Q: What surface of the target does this binder cover?

A: It covers a patch of helices and adjoining loops on a replication initiation protein from Gammaproteobacteria, where nonpolar side chains lie beside charged ones.

Q: Here is the target: MSELVVFKANELAISRYDLTEHETKLILCCVALLNPTIENPTRKERTVSFTYNQYAQMMNISRENAYGVLAKATRELMTRTVEIRNTLVKGFEIFQWTNYAKFSSEKLELVFSEEILPYLFPVKKIHKI

And here is the starting 63-residue minibinder: MKKETAKEFSKIADKLTKEFKKALRRASEAAKNGEDTEDVYEEFQAIQDRFAKSFRRFLKENQ

Predicted complex (target, then binder):
Amino acid sequence: MSELVVFKANELAISRYDLTEHETKLILCCVALLNPTIENPTRKERTVSFTYNQYAQMMNISRENAYGVLAKATRELMTRTVEIRNTLVKGFEIFQWTNYAKFSSEKLELVFSEEILPYLFPVKKIHKI
Amino acid sequence: MKKETAKEFSKIADKLTKEFKKALRRASEAAKNGEDTEDVYEEFQAIQDRFAKSFRRFLKENQ
Repeated sequence: MSELVVFKANELAISRYDLTEHETKLILCCVALLNPTIENPTRKERTVSFTYNQYAQMMNISRENAYGVLAKATRELMTRTVEIRNTLVKGFEIFQWTNYAKFSSEKLELVFSEEILPYLFPVKKIHKI
Repeated sequence: MKKETAKEFSKIADKLTKEFKKALRRASEAAKNGEDTEDVYEEFQAIQDRFAKSFRRFLKENQ
């Protein structure tokens, strides 16, 4: 089991824009709901959900305000890009934190992009030479 | 639902959120300057782990 040659040096997911406090808390809460042990997670395994009441408790805000605050944070987060600079070749990649949200009568379902997952969890040990 | 657990989580979450935002900003500046970012990546992992531990405890106690 091990290893192989992959570019890893000096790569980092960088948000090009400052995230708001609510966007950041939303990300951290959602990341905590993912299962970090799953390799190549499917869309379902990249999906997190919680009710508006849970969100109110998580953020310590009133239940009356939870939907509006969550919807604003979610919409803003979906506009935020992450850029990866590879120092070994000129160029960069751009992708989103999340790329799908569904607001139903009682809950939000949110999907992390495929591209962000390797940067959220520990990667395999990588050896060059 | 235990309100005290929610307040405890909210306090820790606010602290770690601020630390996470600072780490993201430092990583962005380091990447713009072509600097090594390995230490910042380790900091991201540590913050996420601490946040997740507190959040999972909150969820367990409020189910």

What kind of evidence do we have?

A: Every structure and binding outcome here is computed, with nothing measured.

Q: Binder Lys18, in helix 1, grazes target Glu21. Would K18R make a stronger or weaker candidate?

A: Neither; it is predicted to be equivalent. Arginine keeps the charge and rests more fully against Glu21, to no evident benefit. The starting sequence remains the working design, which changes only when a design improves on it.

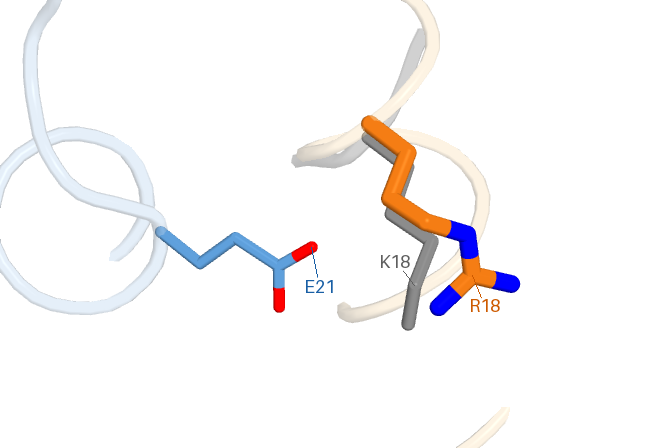
K18R beside target Glu21, with the old side chain gray, the new one orange and target residues blue. The close-ups each come from a single predicted structure, whose polar contacts are dashed; the discussion ignores those that don't recur across predictions.

Q: In the binder's loop, Gly34 has no steady partner and Asp36 brushes target Asn10; Ala52 in helix 2 meets target Ala32. Does G34Q+D36Y+A52L preserve binding?

A: No, predicted binding is reduced. Tyr36 reaches target Val6, Leu52 still meets Ala32, and the binder shifts position. Added bulk may displace it, though no single mutation can be blamed.

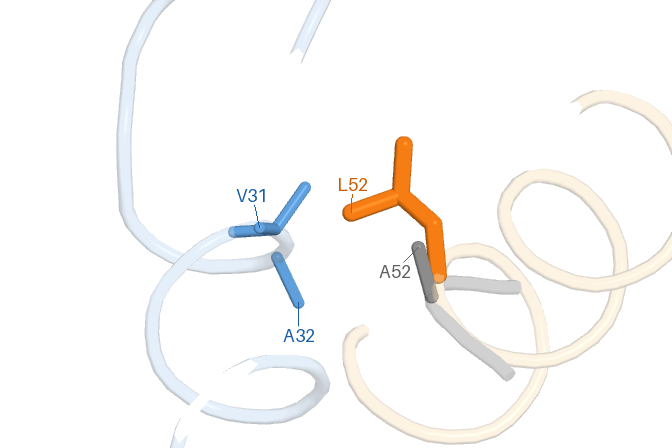
A52L with target Val31 and Ala32.

Q: Ala6 in helix 1 lacks a steady contact, and Gln45 in helix 2 touches target Pro122. What happens with A6S+Q45H?

A: Predicted binding goes up, and this becomes the working design. Ser6 hydrogen-bonds to the backbone of target Gln57, while His45 lies against target Phe121 and Pro122. Either the hydroxyl or the ring could be responsible.

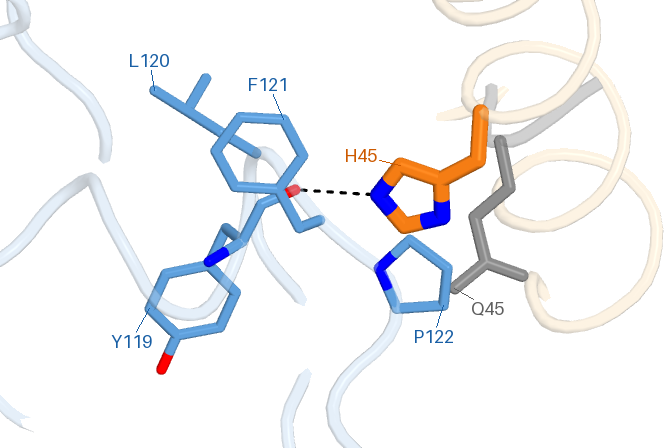
Q45H with target Tyr119 through Pro122.

Q: Leu24 in helix 1 now touches target Trp97. Does L24Q enhance binding?

A: No, it reduces modelled binding. Gln24 hydrogen-bonds to target Ser15, but binder Ser28 and Gln48 lose their bonds to the target backbone. The new bond apparently fails to repay those losses and the missing nonpolar contact.

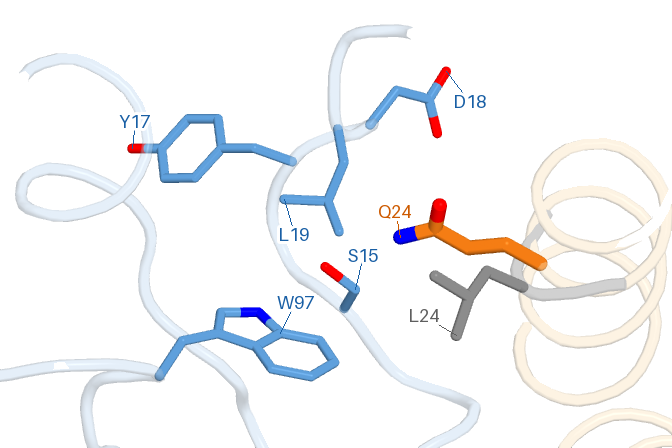
L24Q with target Ser15 and Trp97.

Q: Besides Leu24 on target Trp97, there is Arg25, salt-bridged to target Asp18, and the free Gly34. What do you predict for L24Q+R25K+G34E?

A: Probably weaker engagement. Gln24 only skims the target, and neither Lys25 nor Glu34 finds a steady partner. Losing the salt bridge may contribute, although L24Q is already unfavorable alone.

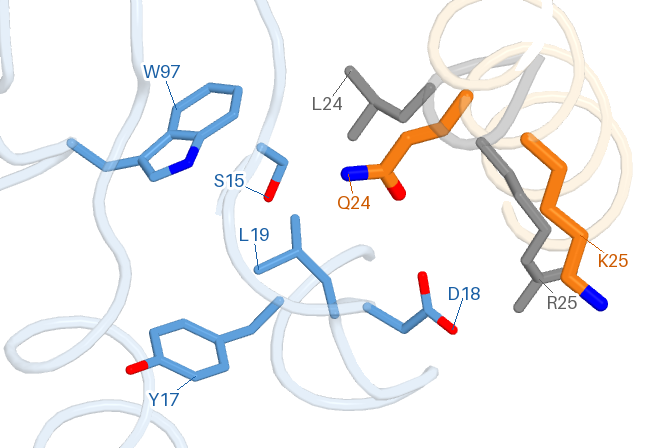
L24Q+R25K with target Ser15, Asp18 and Trp97.

Q: His45 lies against target Phe121 and Pro122. With H45R, does the binder hold on differently?

A: Yes, its predicted hold weakens. Arginine keeps Pro122 but loses Phe121, and binder Ser10 leaves target Met59. A long, charged side chain may suit this nonpolar loop poorly.

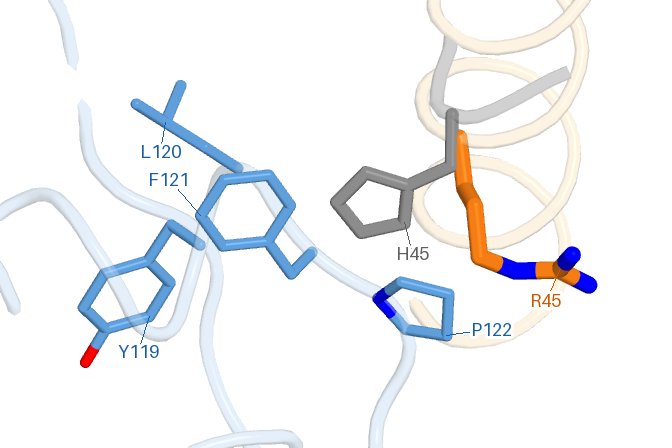
H45R with target Phe121 and Pro122.

Q: Ser28 in helix 1 hydrogen-bonds to the backbone of target Ser15. Is S28N stronger or weaker?

A: It seems equivalent in the predictions. Asparagine, also small and polar, makes the same bond, which probably explains the tolerance.

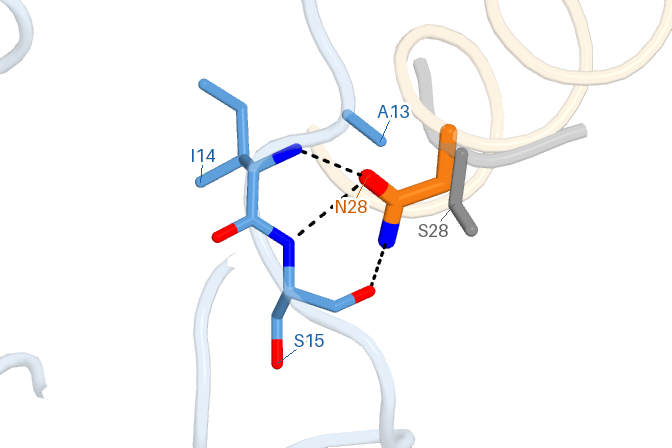
S28N with target Ala13, Ile14 and Ser15.

Q: Leu24 touches target Trp97, and Tyr41 in helix 2 hydrogen-bonds to the backbone of target Ala13. Does L24M+Y41E preserve binding?

A: Yes, computed binding is essentially preserved. Met24 contacts target Tyr17 and Trp97, while Glu41 makes only glancing contacts. Either tyrosine's bond is dispensable or methionine compensates.

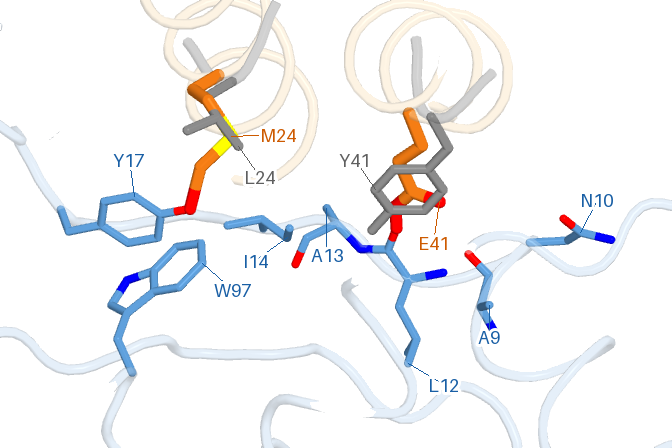
L24M+Y41E with target Ala13, Tyr17 and Trp97.

Q: Ser28 and helix 2's Gln48 bond to the target backbone at Ser15 and Leu120, respectively. What happens with S28K+Q48R?

A: Binding is expected to go down. Arg48 keeps its bond and adds target Val31 and Phe121, but Lys28 loses the Ser15 bond. Lysine may be too long there, though neither mutation is isolated.

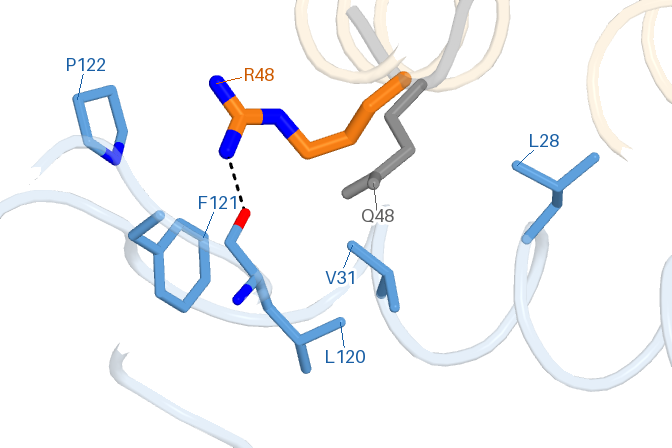
Q48R with target Val31, Leu120 and Phe121.

Q: His45 touches target Phe121 and Pro122; Phe55 in helix 2 nestles among target Cys29, Ala32, Leu33 and Met58. Does H45S+F55T enhance binding?

A: No, predicted binding is about unaltered. Ser45 just brushes target Val123, and Thr55 retains only Ala32. Binder Leu59 gains target Gln54 and Met58, but the contacts don't fully explain this tolerance.

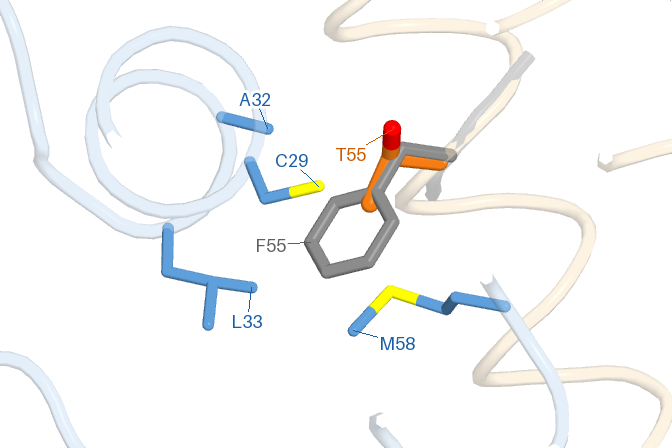
F55T with target Cys29, Ala32, Leu33 and Met58.

Q: Phe9 in helix 1 rests on target Met58. What is the prediction for F9M?

A: Probably stronger engagement, so F9M joins the working design. Met9 keeps that contact, and binder Ser10 gains a backbone-to-backbone hydrogen bond with Met58. A flexible side chain may let the helix settle better than the rigid ring does.

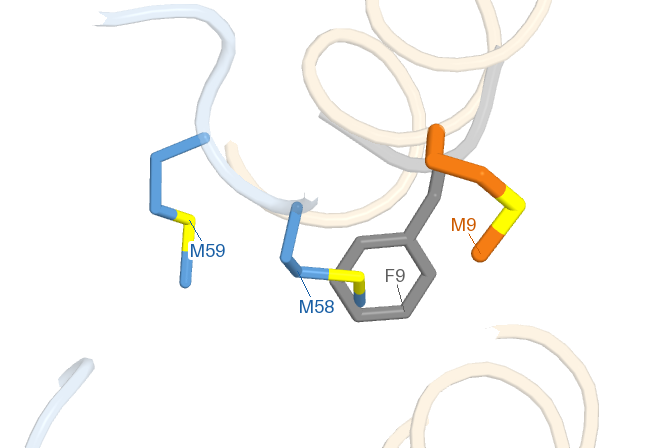
F9M with target Met58 and Met59.

Q: Lys21 in helix 1 bonds to target Leu19's backbone, pairs with target Glu21 and touches target Thr24. Does K21R change the hold?

A: Not really; the modelled hold is as before. Arginine keeps the backbone bond and lies along target Thr20, Glu21 and Thr24, perhaps offsetting the lost salt bridge.

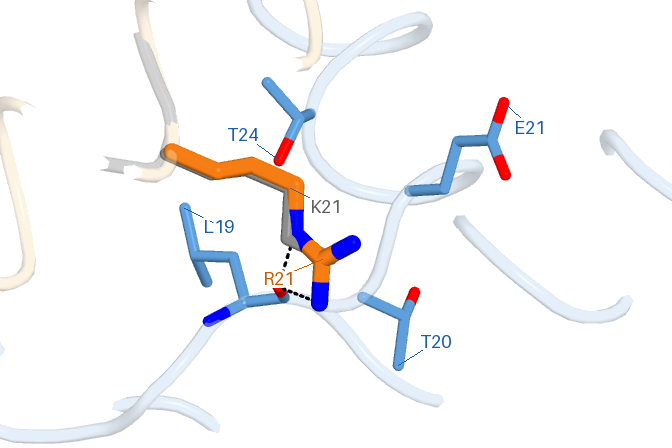
K21R with target Leu19, Thr20, Glu21 and Thr24.

Q: In helix 1, Lys7 grazes target Asn60, Ser10 contacts target Met58 through Asn60, and Phe20 covers target Thr24 and Leu28. Would K7R+S10N+F20M be stronger or weaker?

A: Stronger, the predictions suggest, and all three enter the working design. Asn10 hydrogen-bonds to the backbones of Met58 and Met59, Met20 keeps phenylalanine's partners, and Arg7 has no steady contact. The amide's bonds plausibly help, but the credit can't be divided.

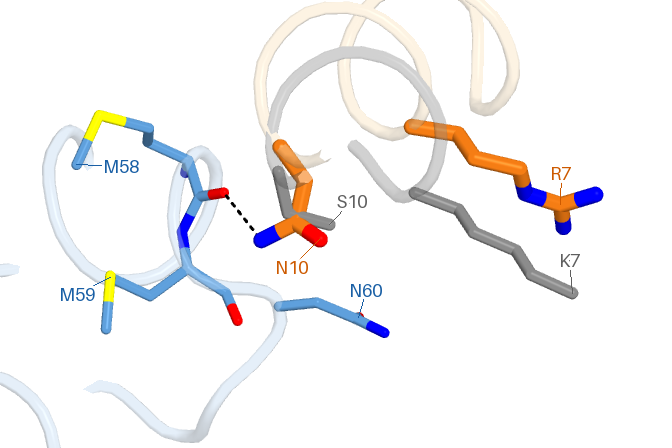
K7R+S10N with target Met58, Met59 and Asn60.

Q: The loop's Gly34 still has no steady partner. Does G34E preserve binding?

A: Yes, predicted binding is essentially preserved. Glu34 forms a salt bridge with target Arg85, possibly too exposed to water to add much.

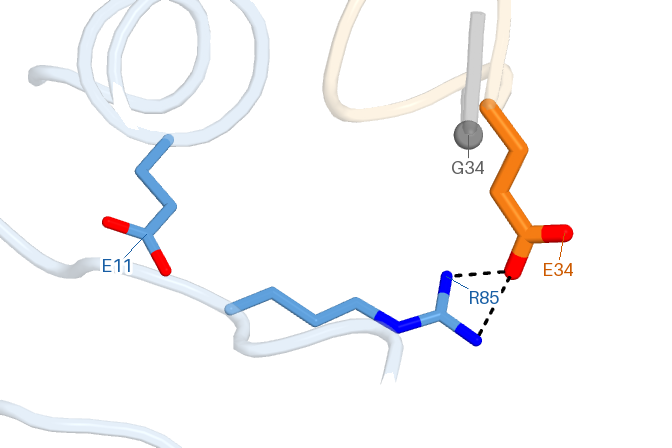
G34E with target Glu11 and Arg85.

Q: Leu24 now touches target Ile14, and Ser28 bonds to target Ser15. What happens with L24Q+S28N?

A: Computed binding stays about level. Gln24 makes little contact, while Asn28 bonds to target Arg16's backbone and touches target Tyr17. That may compensate for the leucine, though the working design has also changed since L24Q alone.

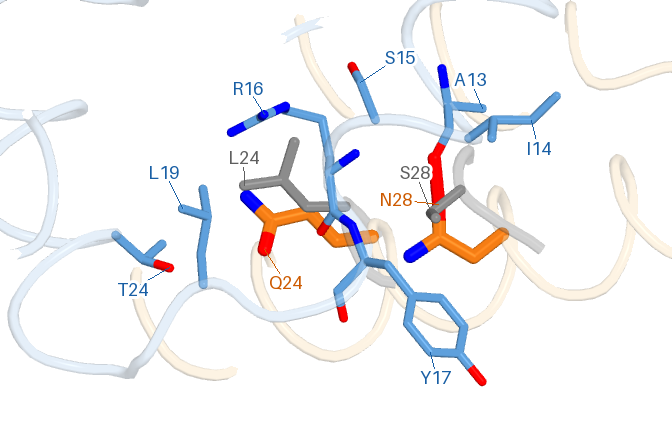
L24Q+S28N with target Ile14 through Tyr17.

Q: Met20 covers target Thr24 and Leu28. Does M20E enhance binding?

A: No, it greatly reduces predicted binding. Glu20 keeps Leu28 and forms a salt bridge with target Arg16, but burying a charge against nonpolar surface probably costs far more than the pairing returns.

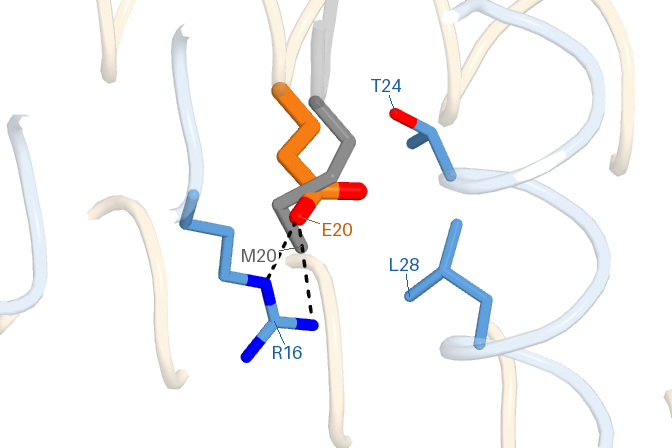
M20E with target Arg16, Thr24 and Leu28.

Q: Leu24 touches target Ile14, and Tyr41 now meets target Ala9, Leu12 and Tyr119. What do you predict for L24M+Y41T?

A: Probably no change in engagement. Met24 reaches target Leu19 and Trp97, while Thr41 scarcely meets Leu12. Again the tyrosine seems replaceable, at least alongside Met24.

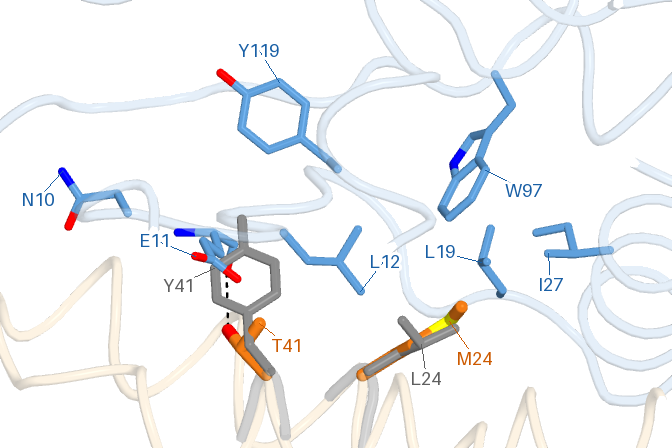
L24M+Y41T with target Leu12, Leu19, Trp97 and Tyr119.

Q: Met9 touches target Met58, Phe55 sits in its nonpolar patch, and neighboring Arg56 bonds to target Ala32's backbone. Does M9L+F55Y+R56Y alter the hold?

A: Yes, the predicted hold is far weaker. Leu9 hardly reaches Met58, Tyr55 loses target Cys29 and Ala32, and Tyr56 has no steady partner. Binder Asn10 also loses its backbone bonds. Both helices appear to loosen, with no single cause identifiable.

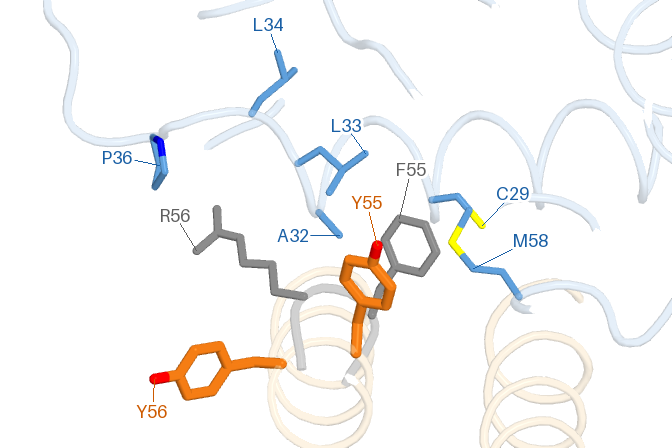
F55Y+R56Y with target Cys29, Ala32, Leu33 and Met58.

Q: Phe55 occupies that same patch, and Phe58, a turn further along, touches target Gln57 and Met58. Is F55L+F58Y stronger or weaker?

A: Much weaker, as modelled. Leu55 loses target Cys29, Tyr58 only brushes Gln57, and binder Asn10's backbone bonds disappear again. Since threonine is tolerated at 55 in an earlier combination, ring loss alone is an incomplete explanation; the hydroxyl at 58 may also disturb the fit.

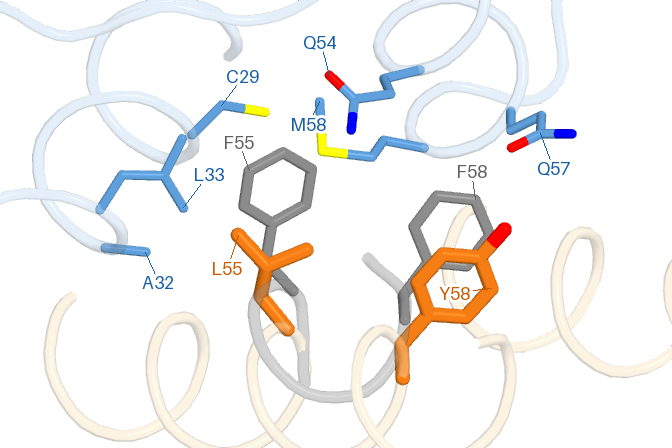
F55L+F58Y with target Cys29, Gln57 and Met58.

Q: Which design comes out best overall?

A: The one carrying A6S+K7R+F9M+S10N+F20M+Q45H, predicted to bind far better than the start, with a confidently modelled interface: MKKETSREMNKIADKLTKEMKKALRRASEAAKNGEDTEDVYEEFHAIQDRFAKSFRRFLKENQ

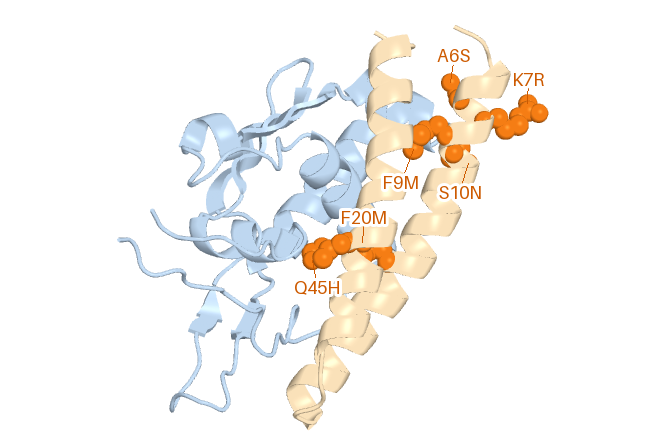
The final complex, with the target pale blue, the binder pale orange and side chains that differ from the start as orange spheres.

Q: So what does this target want from a binder?

A: The predictions favor nonpolar side chains over target Leu28, Cys29, Ala32 and Met58, supplied by binder Met9, Met20, Phe51, Phe55 and Phe58. Around them, they favor polar groups that reach the target backbone, as binder Asn10, Ser28, His45 and Gln48 do. Binder Asp14 and Arg25 complement target Lys25 and Asp18. Leucine or methionine is the safer choice at binder position 24, while 18, 21, 34 and 41 show some latitude.

The predictions disfavor glutamate at 20 strongly, and arginine at 45 as well. They also argue against combined mutations around binder positions 55 to 58 that loosen the contacts with target Met58.